# A helical minibinder against a NifU N-terminal domain

The binder covers a surface formed by a helix near the target's N terminus, a neighbouring hydrophobic patch, and a loop that runs into another helix. The target is the NIF system FeS cluster assembly NifU N-terminal domain-containing protein from Bacteria candidate phyla, and the binder has 64 residues.

Target sequence: MNNTLYQEELLEHFKYPRNKKAIANPSFESNLDNPSCGDKVQIQGIITNNVITDLGFSGSGCVISQAAASMLTNHCIGKTVDEVMNLTKDDIFALVGIKLGPTRTKCALLSLQVLQEGLAQQRIKKNT

Starting binder: NEEVEIIFRFFEELAEDEAEAQGNPEIRRRFVRRARRAMREHPGASPMEMFHEFRRIYEEAVNQ

Folding the sequences together gives this model.
Amino acid sequence: MNNTLYQEELLEHFKYPRNKKAIANPSFESNLDNPSCGDKVQIQGIITNNVITDLGFSGSGCVISQAAASMLTNHCIGKTVDEVMNLTKDDIFALVGIKLGPTRTKCALLSLQVLQEGLAQQRIKKNT
Amino acid sequence: NEEVEIIFRFFEELAEDEAEAQGNPEIRRRFVRRARRAMREHPGASPMEMFHEFRRIYEEAVNQ
Repeated sequence: MNNTLYQEELLEHFKYPRNKKAIANPSFESNLDNPSCGDKVQIQGIITNNVITDLGFSGSGCVISQAAASMLTNHCIGKTVDEVMNLTKDDIFALVGIKLGPTRTKCALLSLQVLQEGLAQQRIKKNT
Repeated sequence: NEEVEIIFRFFEELAEDEAEAQGNPEIRRRFVRRARRAMREHPGASPMEMFHEFRRIYEEAVNQ
């Protein structure tokens, strides 16, 4: 069992988050709260030619929710909107890499929900 | 030490999850008690040393 490597990576992403920043003039902005645990995540991004060229997140919460946001935004920069809209909860579990209980599962998934909601809204505006 | 406290918080969150999943609140309590003792007994330990110690304490608390 190599849980130690995944645990160290999660802690690194919490201590040195990637993309914890504001985006000037974003293509989309989205935020959600998890009332069960008090986590809050906002994600902003830049979309150019259907590619996500930059992402930024902010918020507060448990170690898992903030680390997952760092991992997810780092994973999604450079991908197409369609690729990110096709991410599932199993993809998030693979990024996190450790077994999570019910509460921390909700924490880990919050940033994916925020990102996909923001992309869906941006797509709707672009197509109208 | 701020870094040691972040590592403690991480394993406390995992212990809380496991306590909830097993319906056994003693899992988190055992982790917290033993991890705080380890911090008192090893005040000069590095964050990496404390990571491995908290991980061991977490594994034991889950398996008792």

Every structure and every effect on binding described here is a computational prediction, not a measurement. Each mutant is made from, and compared with, the best design up to that point, called the working design.

## The hydrophobic patch and its neighbours

Introducing Glu3Arg + Ile6Val + Phe10His + Phe51Val into the starting binder greatly decreases its predicted affinity. In the starting design's helix 1, Glu3 forms a salt bridge with target Lys15, Ile6 rests on Phe14 and Lys15, and Phe10 sits among target Gln7, Leu10, Leu11, Val63, Ile64 and Ile98. Binder Phe51, in helix 3, covers target Thr4, Gln7, Glu8 and Leu11. The mutant has no reliable pose, and charge reversal and lost hydrophobic surface could both contribute.

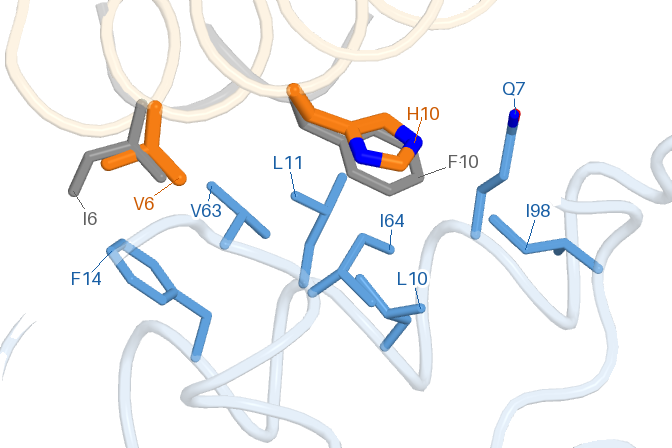
Phe10His and Ile6Val near target Leu11, Phe14 and Val63, with old side chains gray, new ones orange and target residues blue. The close-ups each come from a single predicted structure, whose polar contacts are dashed; only those that persist from model to model count as bonds in the text.

Given Phe10Ile alone, the binder is expected to fall short of the working design. It cannot be placed on the target with confidence. Isoleucine is hydrophobic, so shape is the likelier problem: branching next to the backbone may keep it from reaching into the patch.

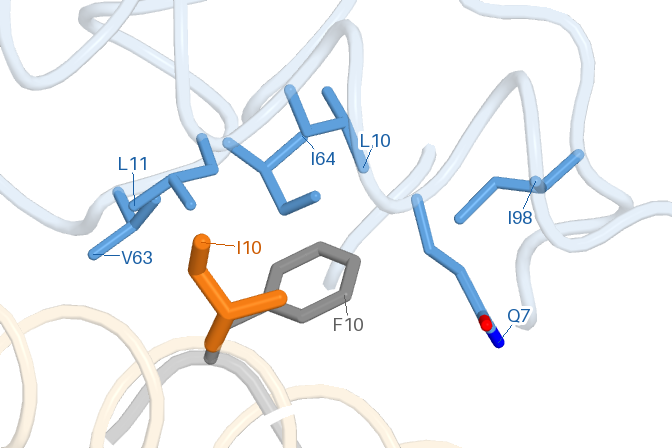
Phe10Ile beside target Leu11, Val63, Ile64 and Ile98.

With Ile6Pro + Phe10Trp + Glu13Asp + Phe51Asp, the complex is predicted to form far less readily. Binder Glu13, in helix 1, ordinarily lies against target Cys62 and Val63, hydrogen bonds to the Val63 backbone and pairs with Arg104. No dependable pose remains. Proline may disrupt the helix, tryptophan may crowd the patch, Asp13 has less reach, and Asp51 brings negative charge toward target Glu8.

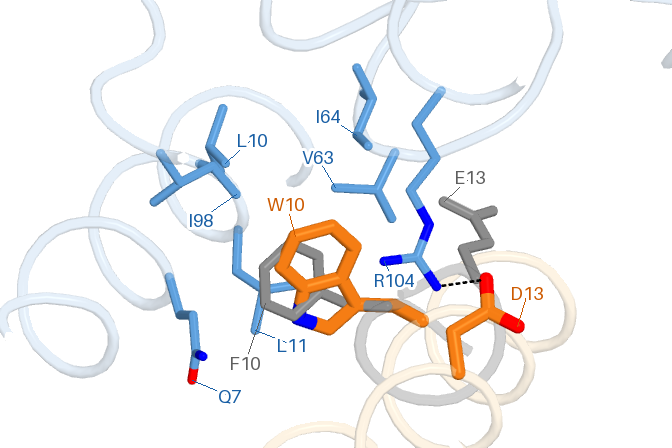
Phe10Trp and Glu13Asp with target Leu11, Val63, Ile64 and Arg104.

## The rim of the interface

The binder bearing Glu20Val + Met48Arg is predicted to stick better than the working design. In helix 1, Glu20 gives up its hydrogen bond to target Thr103, and valine just brushes Pro102. In helix 3, methionine only grazes target Glu8, whereas Arg48 forms a salt bridge with it. That charge pair is a plausible source of the gain, though neither mutation is tested alone. Both are carried forward.

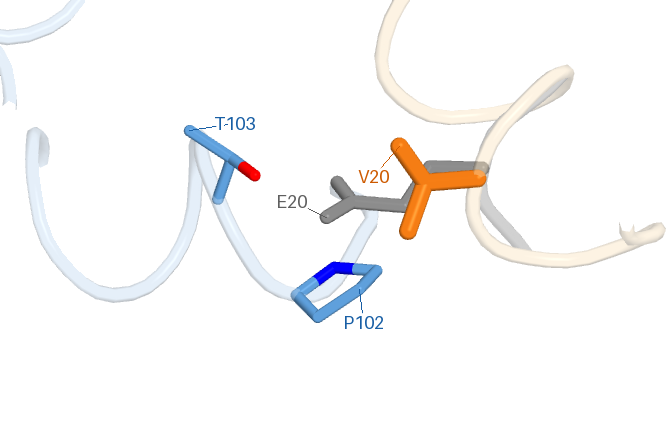
Glu20Val next to target Pro102 and Thr103.

Introducing Glu16Asp + Phe51Leu leaves predicted affinity about unchanged. The shorter acid at helix 1 position 16 keeps the salt bridge to target Arg104. Leu51 retains only Glu8 of phenylalanine's partners, while binder Arg9 gains packing against target Val63. These shifts may offset each other, and the working design stays as it is.

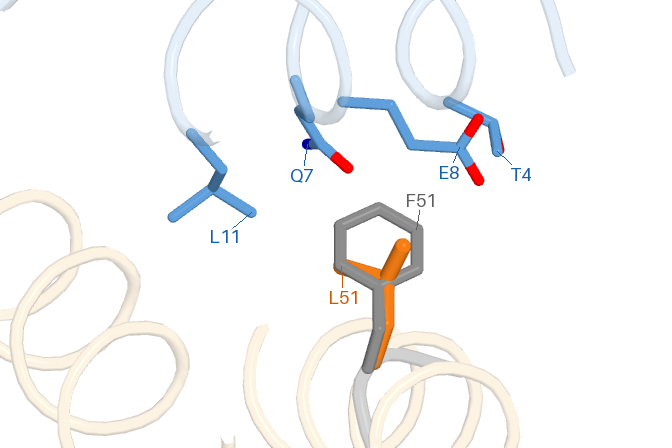
Phe51Leu facing target Thr4, Gln7, Glu8 and Leu11.

Given Glu3Arg alone, the mutant is expected to bind less well than the working design. The packing and salt bridge between position 3 and target Lys15 disappear, and arginine only skims Glu12 and Tyr16. Binder Glu2 takes over the pairing with Lys15, but this apparently does not make up for putting a positive charge near a lysine.

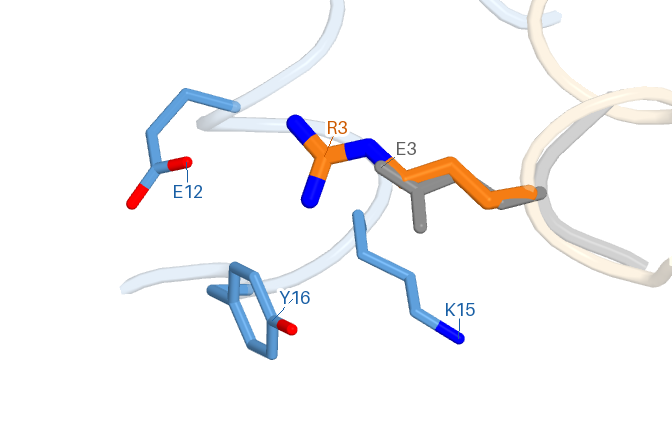
Glu3Arg near target Glu12, Lys15 and Tyr16.

## The patch and the pocket around target Arg104

Upon mutation to Arg9Ile + Phe10Tyr + Asp17Thr + Arg48Pro, the modelled complex forms far less readily. In helix 1 of the working design, Arg9 hydrogen bonds to the backbone of target Gly61, and Asp17 to the backbone of Gly101, Thr103 and Arg104 while also pairing with the Arg104 side chain. The mutant yields no trustworthy pose. It removes these charged groups and the partner of target Glu8, and adds a hydroxyl at the hydrophobic patch, so no single cause stands out.

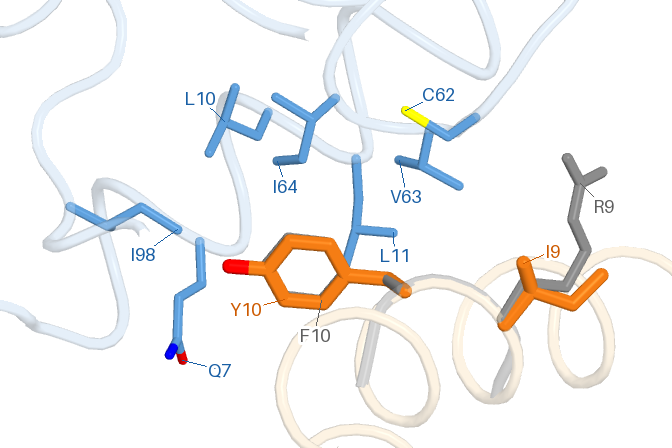
Phe10Tyr and Arg9Ile, laid onto the earlier design's pose, near target Leu11, Cys62 and Val63.

The binder bearing Phe10Tyr + Phe11Tyr + Glu13Gln + Arg55Leu is predicted to stick much worse than the working design. Before the change, Phe11 in helix 1 leans on target Gln7, and Arg55 in helix 3 hydrogen bonds to Gln7 and lies against Thr4. Afterwards the binder's placement is uncertain. Glutamine keeps the length of Glu13 but cannot form its salt bridge, which is one possible cost among several.

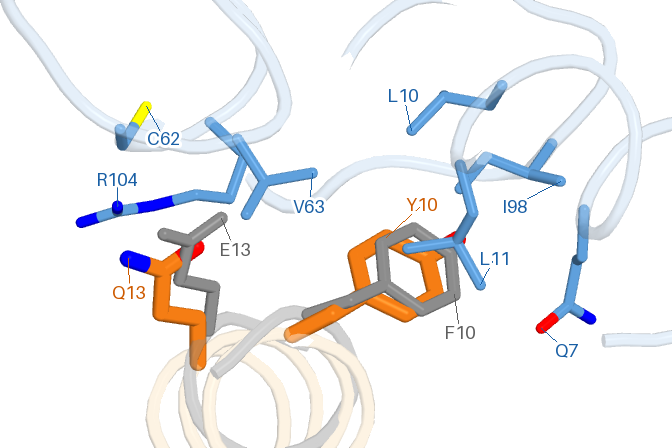
Phe10Tyr and Glu13Gln with target Leu11, Val63, Ile98 and Arg104.

Introducing Glu13Tyr + Asp17His sharply decreases predicted affinity. No convincing pose is found. Both original acids pair with target Arg104 and accept hydrogen bonds from the target backbone. Bulky rings without a negative charge probably cannot do either job as well, though the two effects are not separated.

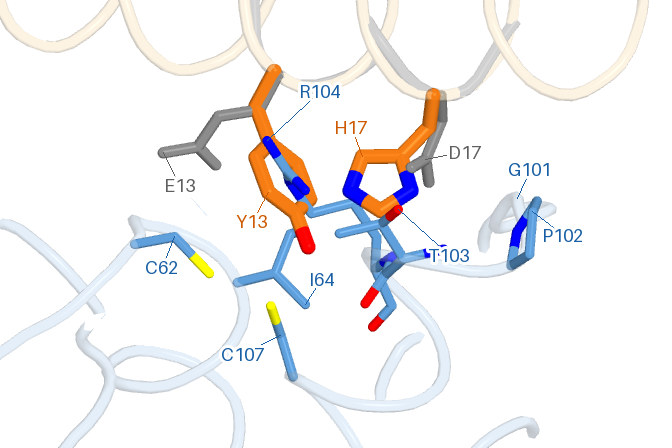
Asp17His and Glu13Tyr, laid onto the earlier design's pose, near target Cys62, Gly101, Thr103 and Arg104.

Given Phe10Asp alone, the mutant is expected to fall far short of the working design. It has no well-defined position on the target. Aspartate replaces a large nonpolar contact with a small charged group, which would be costly to bury among the target's leucine, valine and isoleucine side chains.

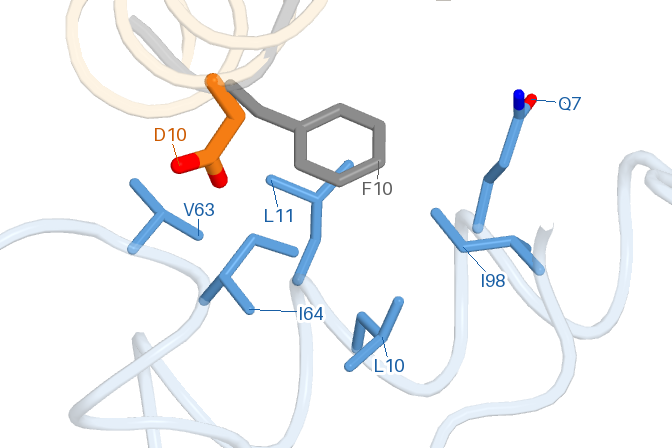
Phe10Asp, laid onto the earlier design's pose, among target Leu10, Leu11, Val63 and Ile64.

With Glu13Met + Arg48Glu, the complex is computed to form much less readily. Again there is no reliable pose. Methionine cannot reproduce the polar bonds from Glu13 to target Arg104 and the nearby backbone, and Glu48 may repel target Glu8, which arginine attracts. Either could account for the loss.

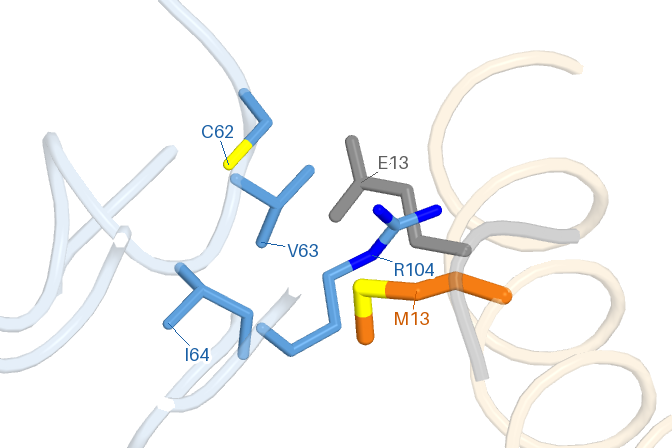
Glu13Met beside target Cys62, Val63, Ile64 and Arg104.

## Along the target's N-terminal helix

The binder bearing Glu16Asp + Arg55Asn is predicted to stick better than the working design. Asp16 still pairs with target Arg104, while Asn55 only lightly meets Thr4 and Gln7, where arginine packs and hydrogen bonds. Binder Arg9 gains packing on target Val63, but Arg48 loses its salt bridge with target Glu8. These contacts do not explain the improvement. Both mutations join the working design.

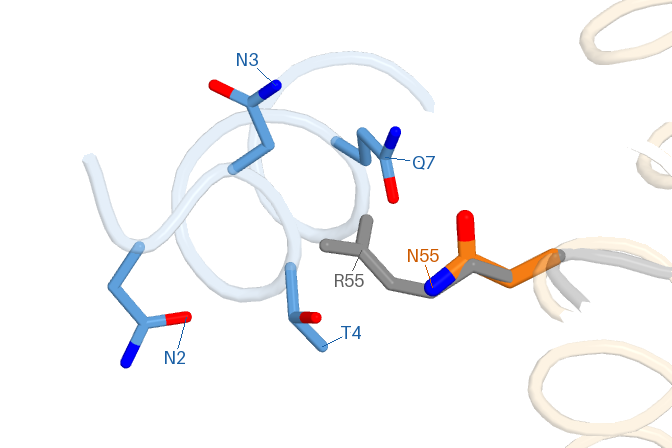
Arg55Asn near target Asn2, Asn3, Thr4 and Gln7.

Introducing Phe51Leu into this design increases its predicted affinity. Leucine keeps contact with target Thr4, Gln7 and Glu8 but not Leu11. Binder Arg48 pairs with Glu8 again, binder His52 meets Thr4, and binder Asp17 packs against Thr103, while binder Phe11 and Leu14 come away from target Gln7 and Ile98. The smaller side chain may let helix 3 settle more comfortably. Since the earlier mutant with Asp16 and Leu51 shows no gain, the benefit may depend on Asn55. Leu51 is kept.

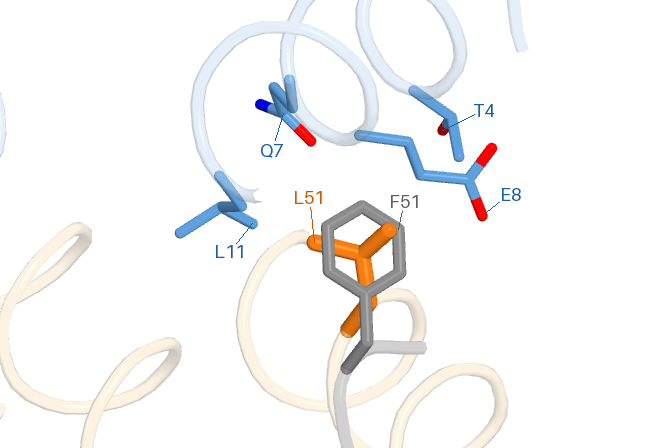
Phe51Leu against target Thr4, Gln7, Glu8 and Leu11.

Given Ile7Val + Arg30Glu, the mutant is expected to bind less well than the working design. Valine in helix 1 rests on target Leu11 as isoleucine does, and position 30, in helix 2, has no steady contact either way. Binder Phe11 and Leu14 regain their packing and Glu18 pairs with target Lys99, but Glu13 loses a hydrogen bond to the target's Ile64 backbone. That loss may matter, though the contacts give no clear cause.

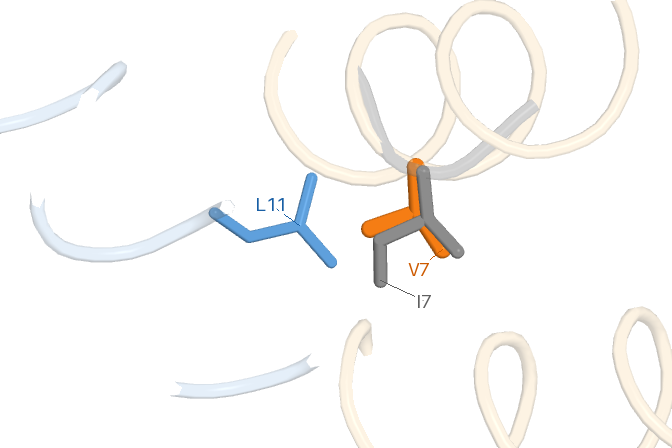
Ile7Val beside target Leu11.

Upon mutation to Ile7Val + Phe10Leu + Phe11Val + Arg28His, the modelled complex forms more readily. Val7 stays on target Leu11. Leucine at binder position 10 holds Gln7, Leu11, Val63 and Ile64 but lets go of target Leu10 and Ile98. Val11 loses a faint contact with target Gln7, and position 28, in helix 2, stays clear of the target. Binder Leu14, Val20 and Leu51 now pack against target Ile98, Pro102 and Leu11 respectively, while Asp17 stops packing on Thr103. Smaller side chains may let the surfaces fit more evenly, but no one mutation can take the credit. All four are carried forward.

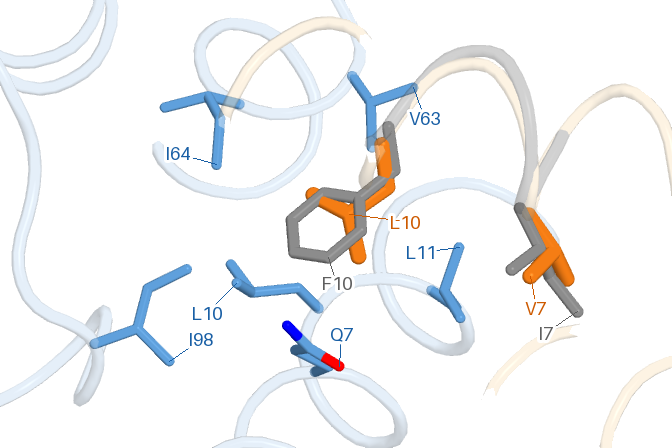
Phe10Leu and Ile7Val with target Gln7, Leu11, Val63 and Ile64.

The binder bearing Glu3Arg + Leu10Met + Ala21Glu + Leu51Val is predicted to stick far worse than the working design. Arg3 and Val51 make no steady contacts, giving up target Lys15 and the stretch from Thr4 to Leu11. Met10 reaches target Leu10 and keeps Leu11 and Val63, but loses Gln7 and Ile64. Glu21, in helix 1, is about as marginal near target Pro102 as alanine. Binder Val20, Arg48 and His52 also lose their contacts. Glu3Arg is unfavorable alone, and valine may be too short to hold helix 3 in place.

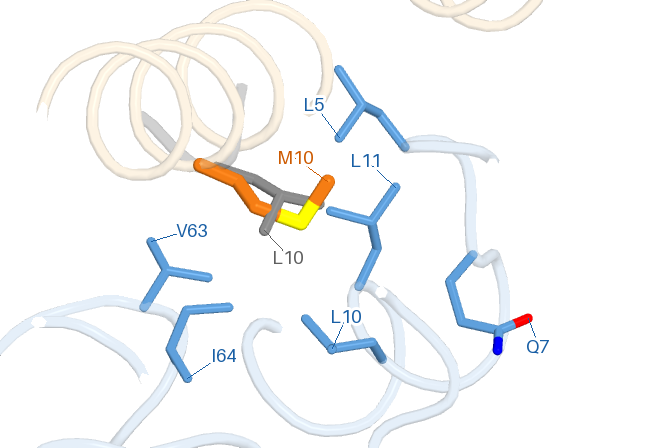
Leu10Met among target Gln7, Leu10, Leu11, Val63 and Ile64.

## What the target wants from a binder

The best design overall carries Ile7Val + Phe10Leu + Phe11Val + Glu16Asp + Glu20Val + Arg28His + Met48Arg + Phe51Leu + Arg55Asn. It has a confidently modelled interface and is predicted to bind far better than the starting design.

Final binder: NEEVEIVFRLVEELADDEAVAQGNPEIHRRFVRRARRAMREHPGASPREMLHEFNRIYEEAVNQ

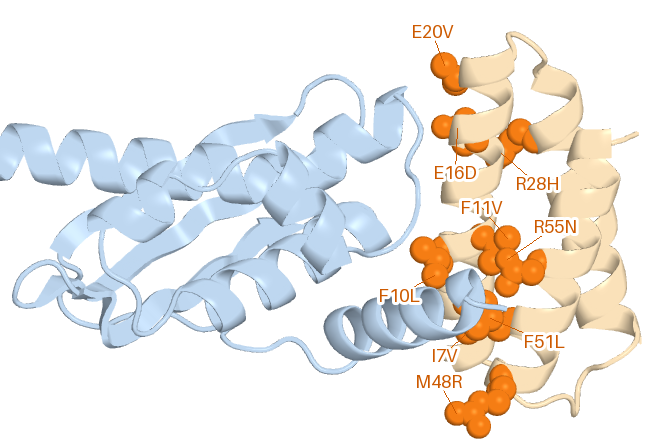
The final complex, with the target pale blue, the binder pale orange and side chains that differ from the start as orange spheres.

The predictions favor a hydrophobic center with matching charges around it. Binder position 10 needs a nonpolar side chain shaped for the patch at target Leu11, Val63 and Ile64: leucine or phenylalanine serves, whereas isoleucine and aspartate each fare poorly. Binder Ile6, Val7, Leu14 and Val20 extend the nonpolar face over target Phe14, Leu11, Ile98 and Pro102.

Acids are favored at binder positions 13, 16 and 17, around target Arg104. Glu13 and Asp17 also bond to the target backbone, and every mutant that replaces either does far worse, though always with other changes present. Position 16 accepts either acid, and Glu3 suits target Lys15. On helix 3, the predictions favor Arg48 opposite target Glu8 and Leu51 against the target's N-terminal helix, alongside Asn55, which hydrogen bonds to target Gln7 in the final design.

The clearest things to avoid are a buried charge or the shape of isoleucine at position 10, and arginine at position 3. Mutants with several changes also argue, less directly, against proline within the binding helices, an acid facing target Glu8, and valine at position 51.